# Editing a minibinder against a TnsA endonuclease N-terminal domain

The surface this binder covers combines an exposed beta-strand edge with a neighbouring helix. It belongs to a TnsA endonuclease N-terminal domain-containing protein from Lachnospiraceae. The 71-residue minibinder lays its third strand along that edge, with its second helix alongside.

Target sequence: MYRYKKPIERARSSAYGNNYWIFHSSKVHRRVAVFSNLEYENILTLEMDPEVEWYCEYPLETTVYVGGKEEKILFDVWVKYTDGREAFQGVAYTTTEETHKTIAMQAKWCIQNGLEFEFRNEKVIHKGRYFIRNLNVLAARARRFRLSSVNADQMIRGFLHEKKRITIEELVGSGWFESERTIDYLADLYYRGIINLHNIPSECINGKMEVIICG

Starting binder: MSDLKRLSPELRERLERLMRKYGAEDGLAFVTDYGIIIVVVRKGENILHVPINFFSDEEIVEIVEEFLERV

All structures and binding effects here are computed, not measured in a laboratory. Each variant is compared with the parent sequence, meaning the best design so far. Edits are always in the binder, and target residues are identified as such.

## E58D

Glu58, in the binder's second helix, has no steady contact with the target. Does shortening it to aspartate gain or lose affinity?

Prediction: Neither; computed affinity is about unchanged, and the parent sequence stays.

Asp58 also makes no lasting contact, so keeping the charge on a shorter side chain probably matters little.

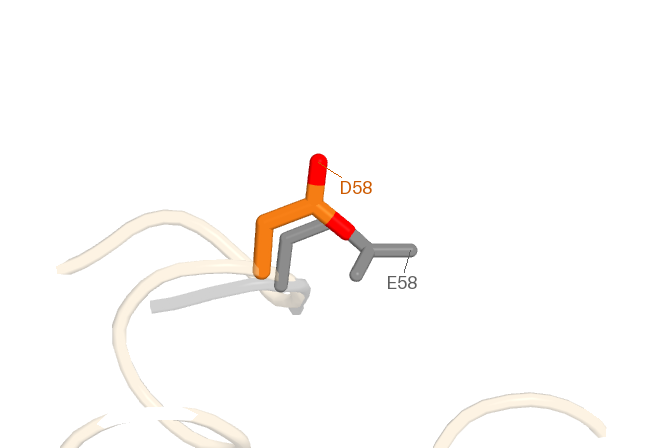
E58D, with no target residue near enough to draw; close-ups show the old side chain in gray, the new in orange and target residues in blue. Throughout, dashed lines are the polar contacts of just the one model drawn; the text goes by what most predictions agree on, which may be fewer bonds.

## E66L

Glu66, in the same helix, forms a salt bridge with target Arg31. Can E66L be regarded as beneficial for engaging the target?

Prediction: No, it is detrimental in the model.

The variant has no reliable bound structure. Leucine cannot pair with a positive charge, so losing the salt bridge is a plausible cause.

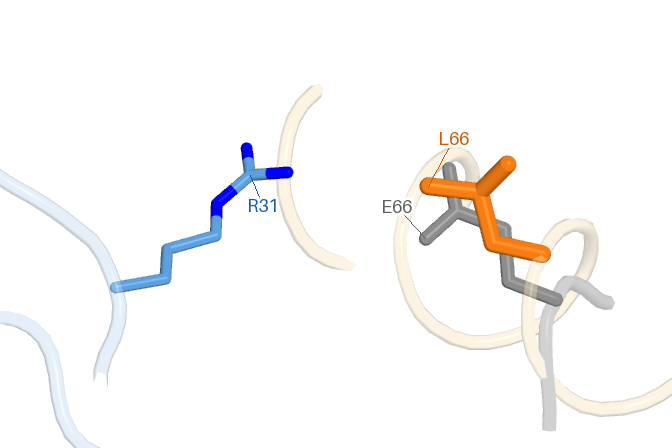
E66L beside target Arg31.

## V50I and F54V

Binder Val50, in the third strand, only grazes target Ile22. Phe54, in the following loop, rests against target Phe23, Ala139, Ala140 and Arg143, and its backbone hydrogen-bonds to Arg143. Could you tell me whether V50I with F54V loses or gains affinity?

Prediction: The pair is expected to lose affinity.

Its placement on the target is uncertain. Valine probably cannot fill the space the ring occupies between the target's strand and helix, but either edit could be responsible.

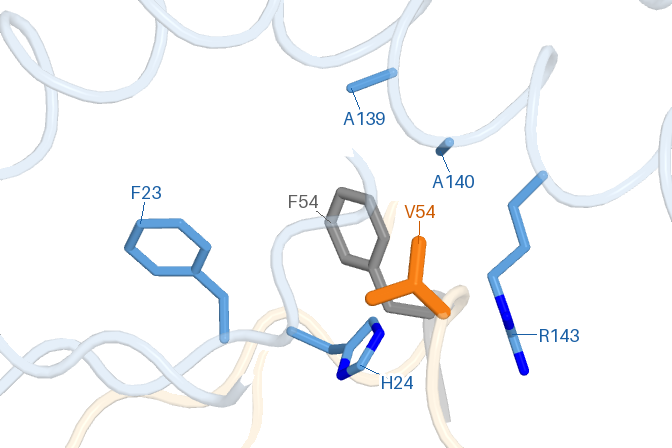
F54V with target Phe23, His24, Ala139, Ala140 and Arg143.

## L48F

Leu48, in the binder's third strand, lies against target Ile22. What would you expect from L48F?

Prediction: Expect weaker binding, likely.

No dependable pose emerges. Phenylalanine is still hydrophobic, but its rigid ring may be too bulky beside the paired strands.

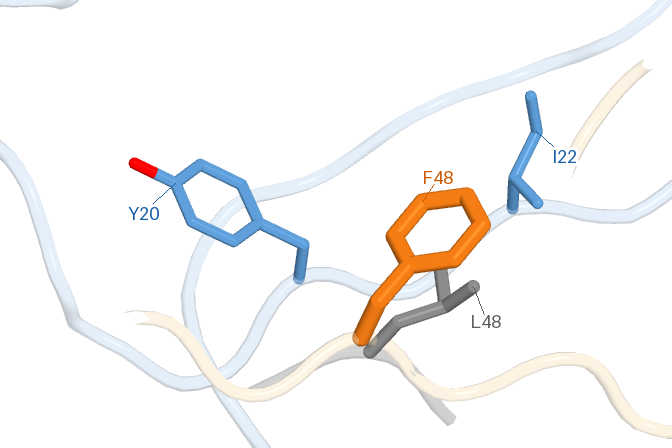
L48F near target Tyr20 and Ile22.

## Y34M

Tyr34, in a binder loop, leans on Val137 of the target helix. What is the verdict on Y34M: tighter, looser or the same?

Prediction: About the same modelled binding, so tyrosine stays.

Met34 covers Val137 too, suggesting that this contact needs a nonpolar surface more than a ring or hydroxyl.

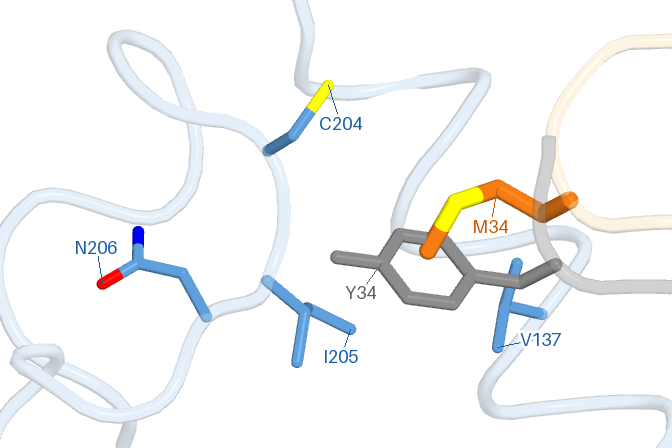
Y34M with target Val137, Cys204, Ile205 and Asn206.

## F67K

Phe67, in the binder's second helix, sits against target Tyr20. Does the F67K variant gain or lose affinity?

Prediction: It loses affinity in the calculation.

The complex cannot be modelled with confidence. A flexible, charged lysine is probably a poor substitute for a flat face against the tyrosine.

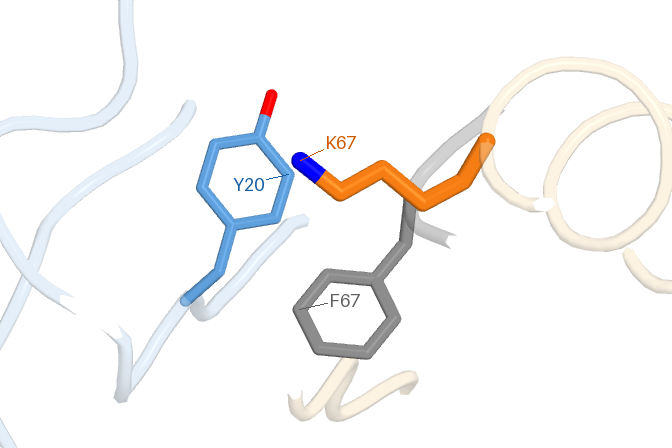
F67K beside target Tyr20.

## F67M

F67M replaces the same ring on target Tyr20 with a flexible, nonpolar chain. Can it be regarded as beneficial?

Prediction: No, it is expected to be detrimental.

Again the pose is unreliable. Together with lysine, this suggests that shape matters here and hydrophobicity alone is insufficient.

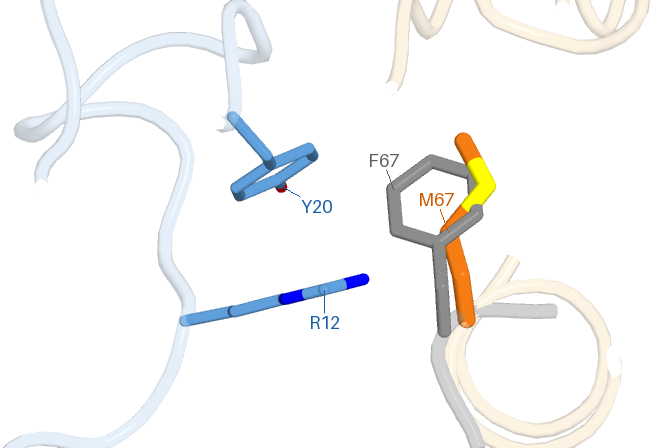
F67M with target Arg12 and Tyr20.

## F67W

F67W puts a larger, two-ring side chain where binder Phe67 meets target Tyr20. Could you say whether it loses or gains affinity relative to the parent sequence?

Prediction: It gains computed affinity, and F67W is carried forward.

Trp67 keeps the Tyr20 contact, and binder Arg70 adds a hydrogen bond to that tyrosine. Binder Asn46 stops packing on it, and Leu48 leaves target Ile22. A broad aromatic face seems to suit this spot, which fits all three substitutions.

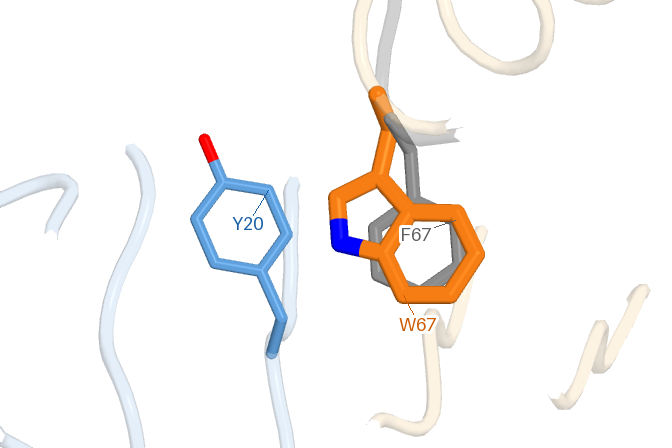
F67W beside target Tyr20.

## H49F

Binder His49, in the third strand, pairs backbone to backbone with target Tyr20 and Ile22. Its side chain touches target Asn19 and Trp21 and hydrogen-bonds to the Tyr20 backbone. What would you expect from H49F?

Prediction: Expect weaker binding, likely.

The model finds no convincing pose. Phenylalanine keeps a ring but lacks histidine's nitrogens, which may be needed beside the target's polar backbone.

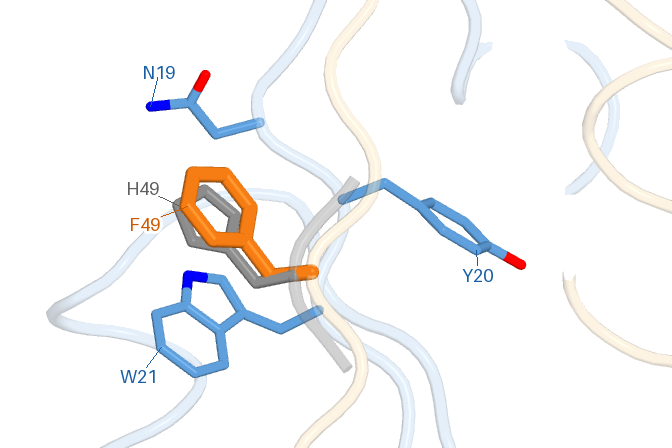
H49F with target Asn19, Tyr20 and Trp21.

## F55Y

Phe55, in the loop after the binder's third strand, covers target Ile22, Phe23 and His24. With the hydroxyl added by F55Y, is binding tighter, looser or the same?

Prediction: Looser, according to the model.

Tyr55 hydrogen-bonds to the target His24 backbone and reaches Arg143, but leaves Ile22. Elsewhere, binder Glu59 gains a salt bridge to target Arg143, while binder Arg70 loses its bond to target Tyr20. The new polar contacts may not repay the loss of nonpolar packing by the ring.

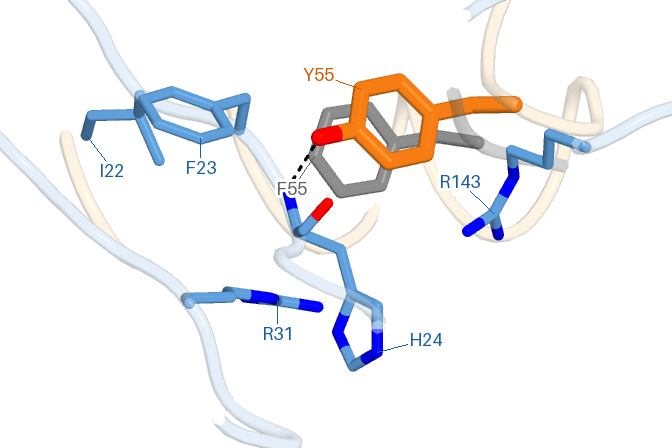
F55Y with target Ile22, Phe23, His24, Arg31 and Arg143.

## H49Y

Binder His49 lies by target Asn19 and Trp21 and bonds to the Tyr20 backbone. Does tyrosine, a ring with its own hydrogen-bonding group, gain or lose affinity here?

Prediction: It loses a great deal of computed affinity.

No trustworthy complex results. The hydroxyl sits much farther out than histidine's nitrogens and probably cannot stand in for them.

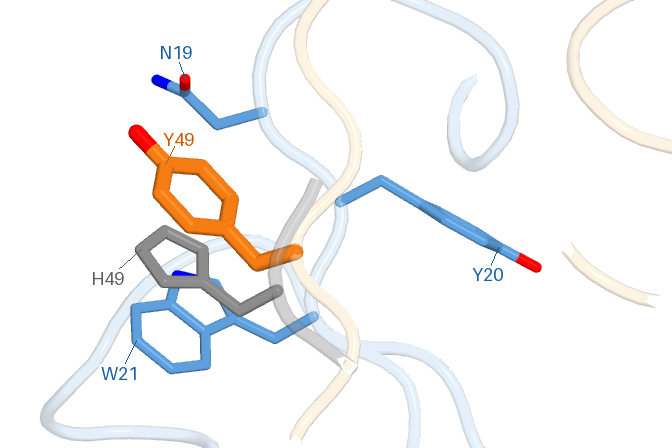
H49Y with target Asn19, Tyr20 and Trp21.

## H49M

H49M swaps that same histidine, beside target Asn19, Tyr20 and Trp21, for a flexible chain. Is it beneficial for engaging the target?

Prediction: No, it is strongly detrimental in the model.

The pose is again uncertain. All three replacements suggest that this site prefers a compact, polar ring.

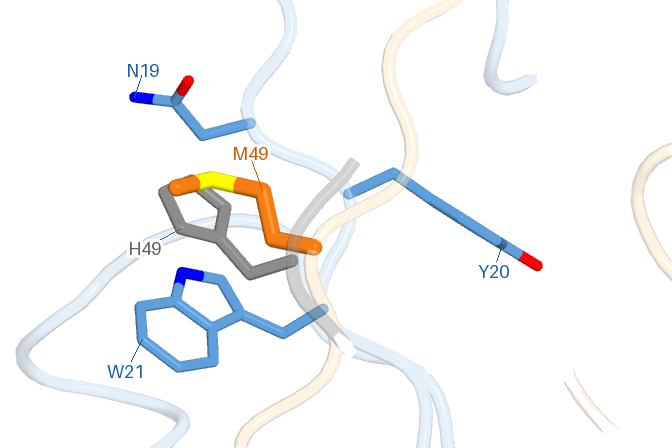
H49M with target Asn19, Tyr20 and Trp21.

## D3N and P51N

Asp3, near the binder's N-terminus, has no lasting target contact. Pro51, in its third strand, presses on target Trp21. Could you tell me whether D3N with P51N loses or gains affinity?

Prediction: The pair is expected to gain affinity, and both edits join the parent sequence.

Asn3 makes no steady contact, and Asn51 only brushes target Ile22 and Asn136. Binder Tyr34 trades target Arg133 and Asn136 for Ile205, Ile36 gains target Val137, and His49 exchanges its side-chain bond to the Tyr20 backbone for one to target Asn19. These shifts do not clearly explain the gain, and neither edit can be credited alone.

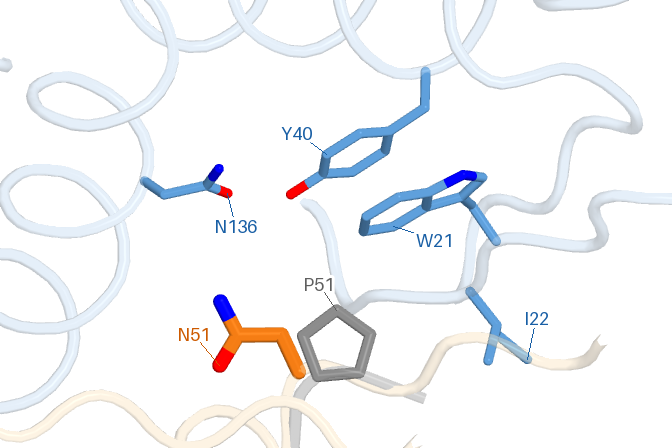
P51N with target Trp21, Ile22, Tyr40 and Asn136.

## T32I

Thr32, in the binder's first strand, makes only glancing contact with target Val137. What would you expect from T32I?

Prediction: Expect much stronger binding, probably. T32I is carried forward.

Ile32 itself has no steady target contact. However, binder Asn3 now hydrogen-bonds with target Arg144 and Asp184, and Leu4 settles on target Ala140, while the new Tyr34, Ile36 and His49 contacts of the previous variant disappear. The effect seems indirect: isoleucine suits strands and may improve internal packing, positioning the N-terminus against the target helices.

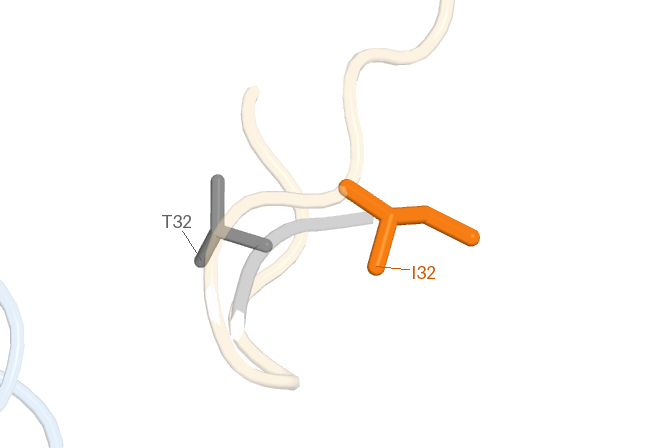
T32I, with the old binder laid onto the new pose and no target residue close enough to draw.

## N3Y and N51V

Binder Asn3 now rests on target Arg144 and hydrogen-bonds with it and Asp184. Asn51 skims target Ile22 and Ala140. What is the verdict on N3Y with N51V: tighter, looser or the same?

Prediction: Far looser in the model.

The binder shifts. Val51 takes over the backbone pairing with target Tyr20 and Ile22 and touches Trp21, while binder His49 pairs with target Asn18. Tyr3 finds no steady partner, and Leu4 leaves target Ala140 and Arg141. The slipped strand pairing and detached N-terminus may explain the loss, though the edits' roles cannot be separated.

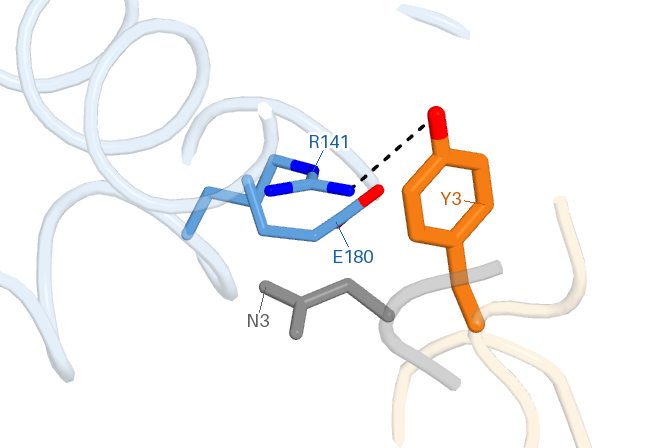
N3Y near target Arg141 and Glu180, with the old binder laid onto the new pose.

## N51Q

N51Q lengthens binder Asn51, which lightly touches target Ile22 and Ala140, by one carbon. Does the variant gain or lose affinity?

Prediction: It suffers a large loss of computed affinity.

Gln51 hydrogen-bonds to the target Asn136 backbone, and binder Tyr34 gains a bond to target Arg141, but binder Asn3 lets go of target Arg144. The longer side chain may alter how the binder sits, at the N-terminus's expense.

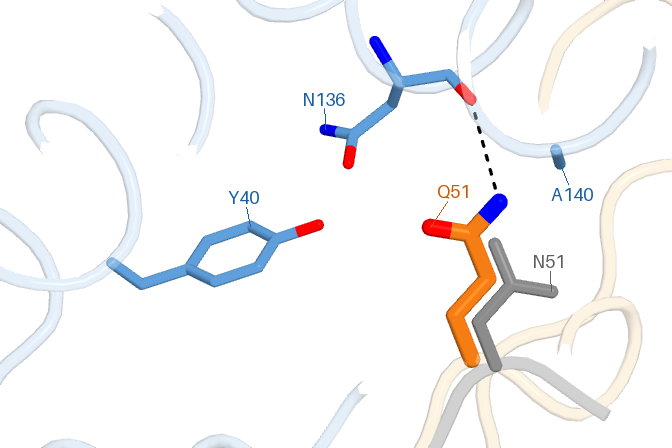
N51Q with target Tyr40, Asn136 and Ala140.

## N51P

N51P restores the starting proline in place of binder Asn51, with its slight contacts to target Ile22 and Ala140. Can it be regarded as beneficial?

Prediction: No, it is about inconsequential in the model, and Asn51 stays.

Pro51 contacts target Trp21 and Tyr40. Binder Asn3 loses some contacts with target Arg144 and Asp184, while binder Met1, Leu4 and Tyr34 gain target Ile183, Val137 and Trp21, respectively. These changes may offset one another, and asparagine appears dispensable at position 51 in this parent sequence.

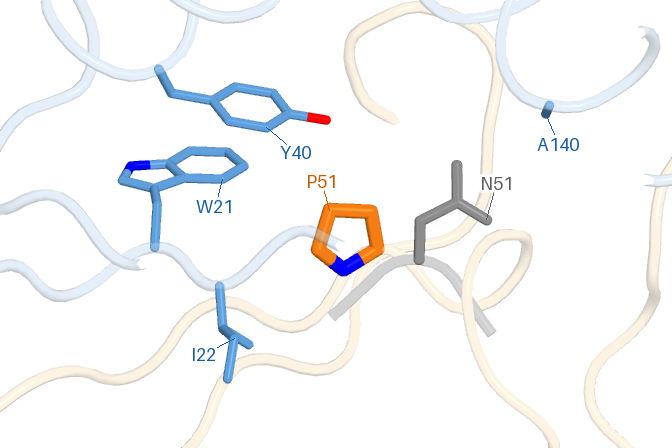
N51P with target Trp21, Ile22, Tyr40 and Ala140.

## What the predictions favor

The best design carries D3N, T32I, P51N and F67W. It is predicted to bind far better than the start, with a confidently modelled interface.

Final binder: MSNLKRLSPELRERLERLMRKYGAEDGLAFVIDYGIIIVVVRKGENILHVNINFFSDEEIVEIVEEWLERV

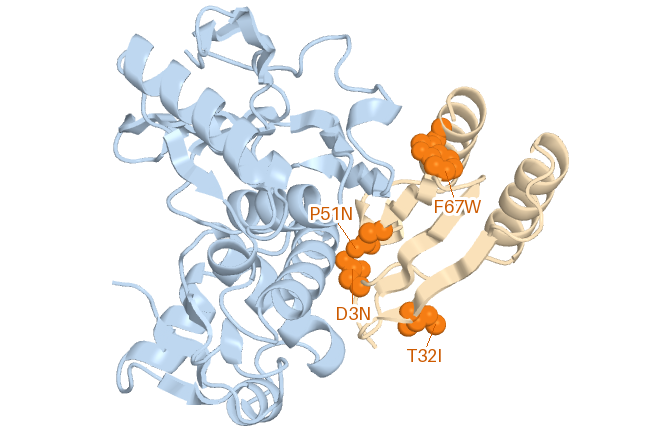
The final complex, with the target pale blue, the binder pale orange and side chains that differ from the start as orange spheres.

The predictions favor a binder strand whose Ile47 and His49 pair with the backbone of target Asn18, Tyr20 and Ile22. Histidine is preferred at 49 over phenylalanine, tyrosine or methionine, and leucine at 48 over phenylalanine. Target Tyr20 appears to want a broad aromatic partner at binder position 67, with tryptophan the best tried.

They also favor a nonpolar Phe55 over target Ile22, Phe23 and His24, and an acidic residue near target Arg31, whose final salt-bridge partner is binder Glu59. Binder Phe54 spans the target's strand and helix, though it is never edited alone.

Against the target helices, the favored arrangement has binder Asn3 on Arg144 and Asp184 and Leu4 on Ala140 and Arg141, apparently supported by Ile32. Position 34 accepts tyrosine or methionine, and position 51 a compact asparagine or proline. The predictions disfavor glutamine at 51, flexible chains at 67, and new hydrogen bonds that come at the cost of existing packing.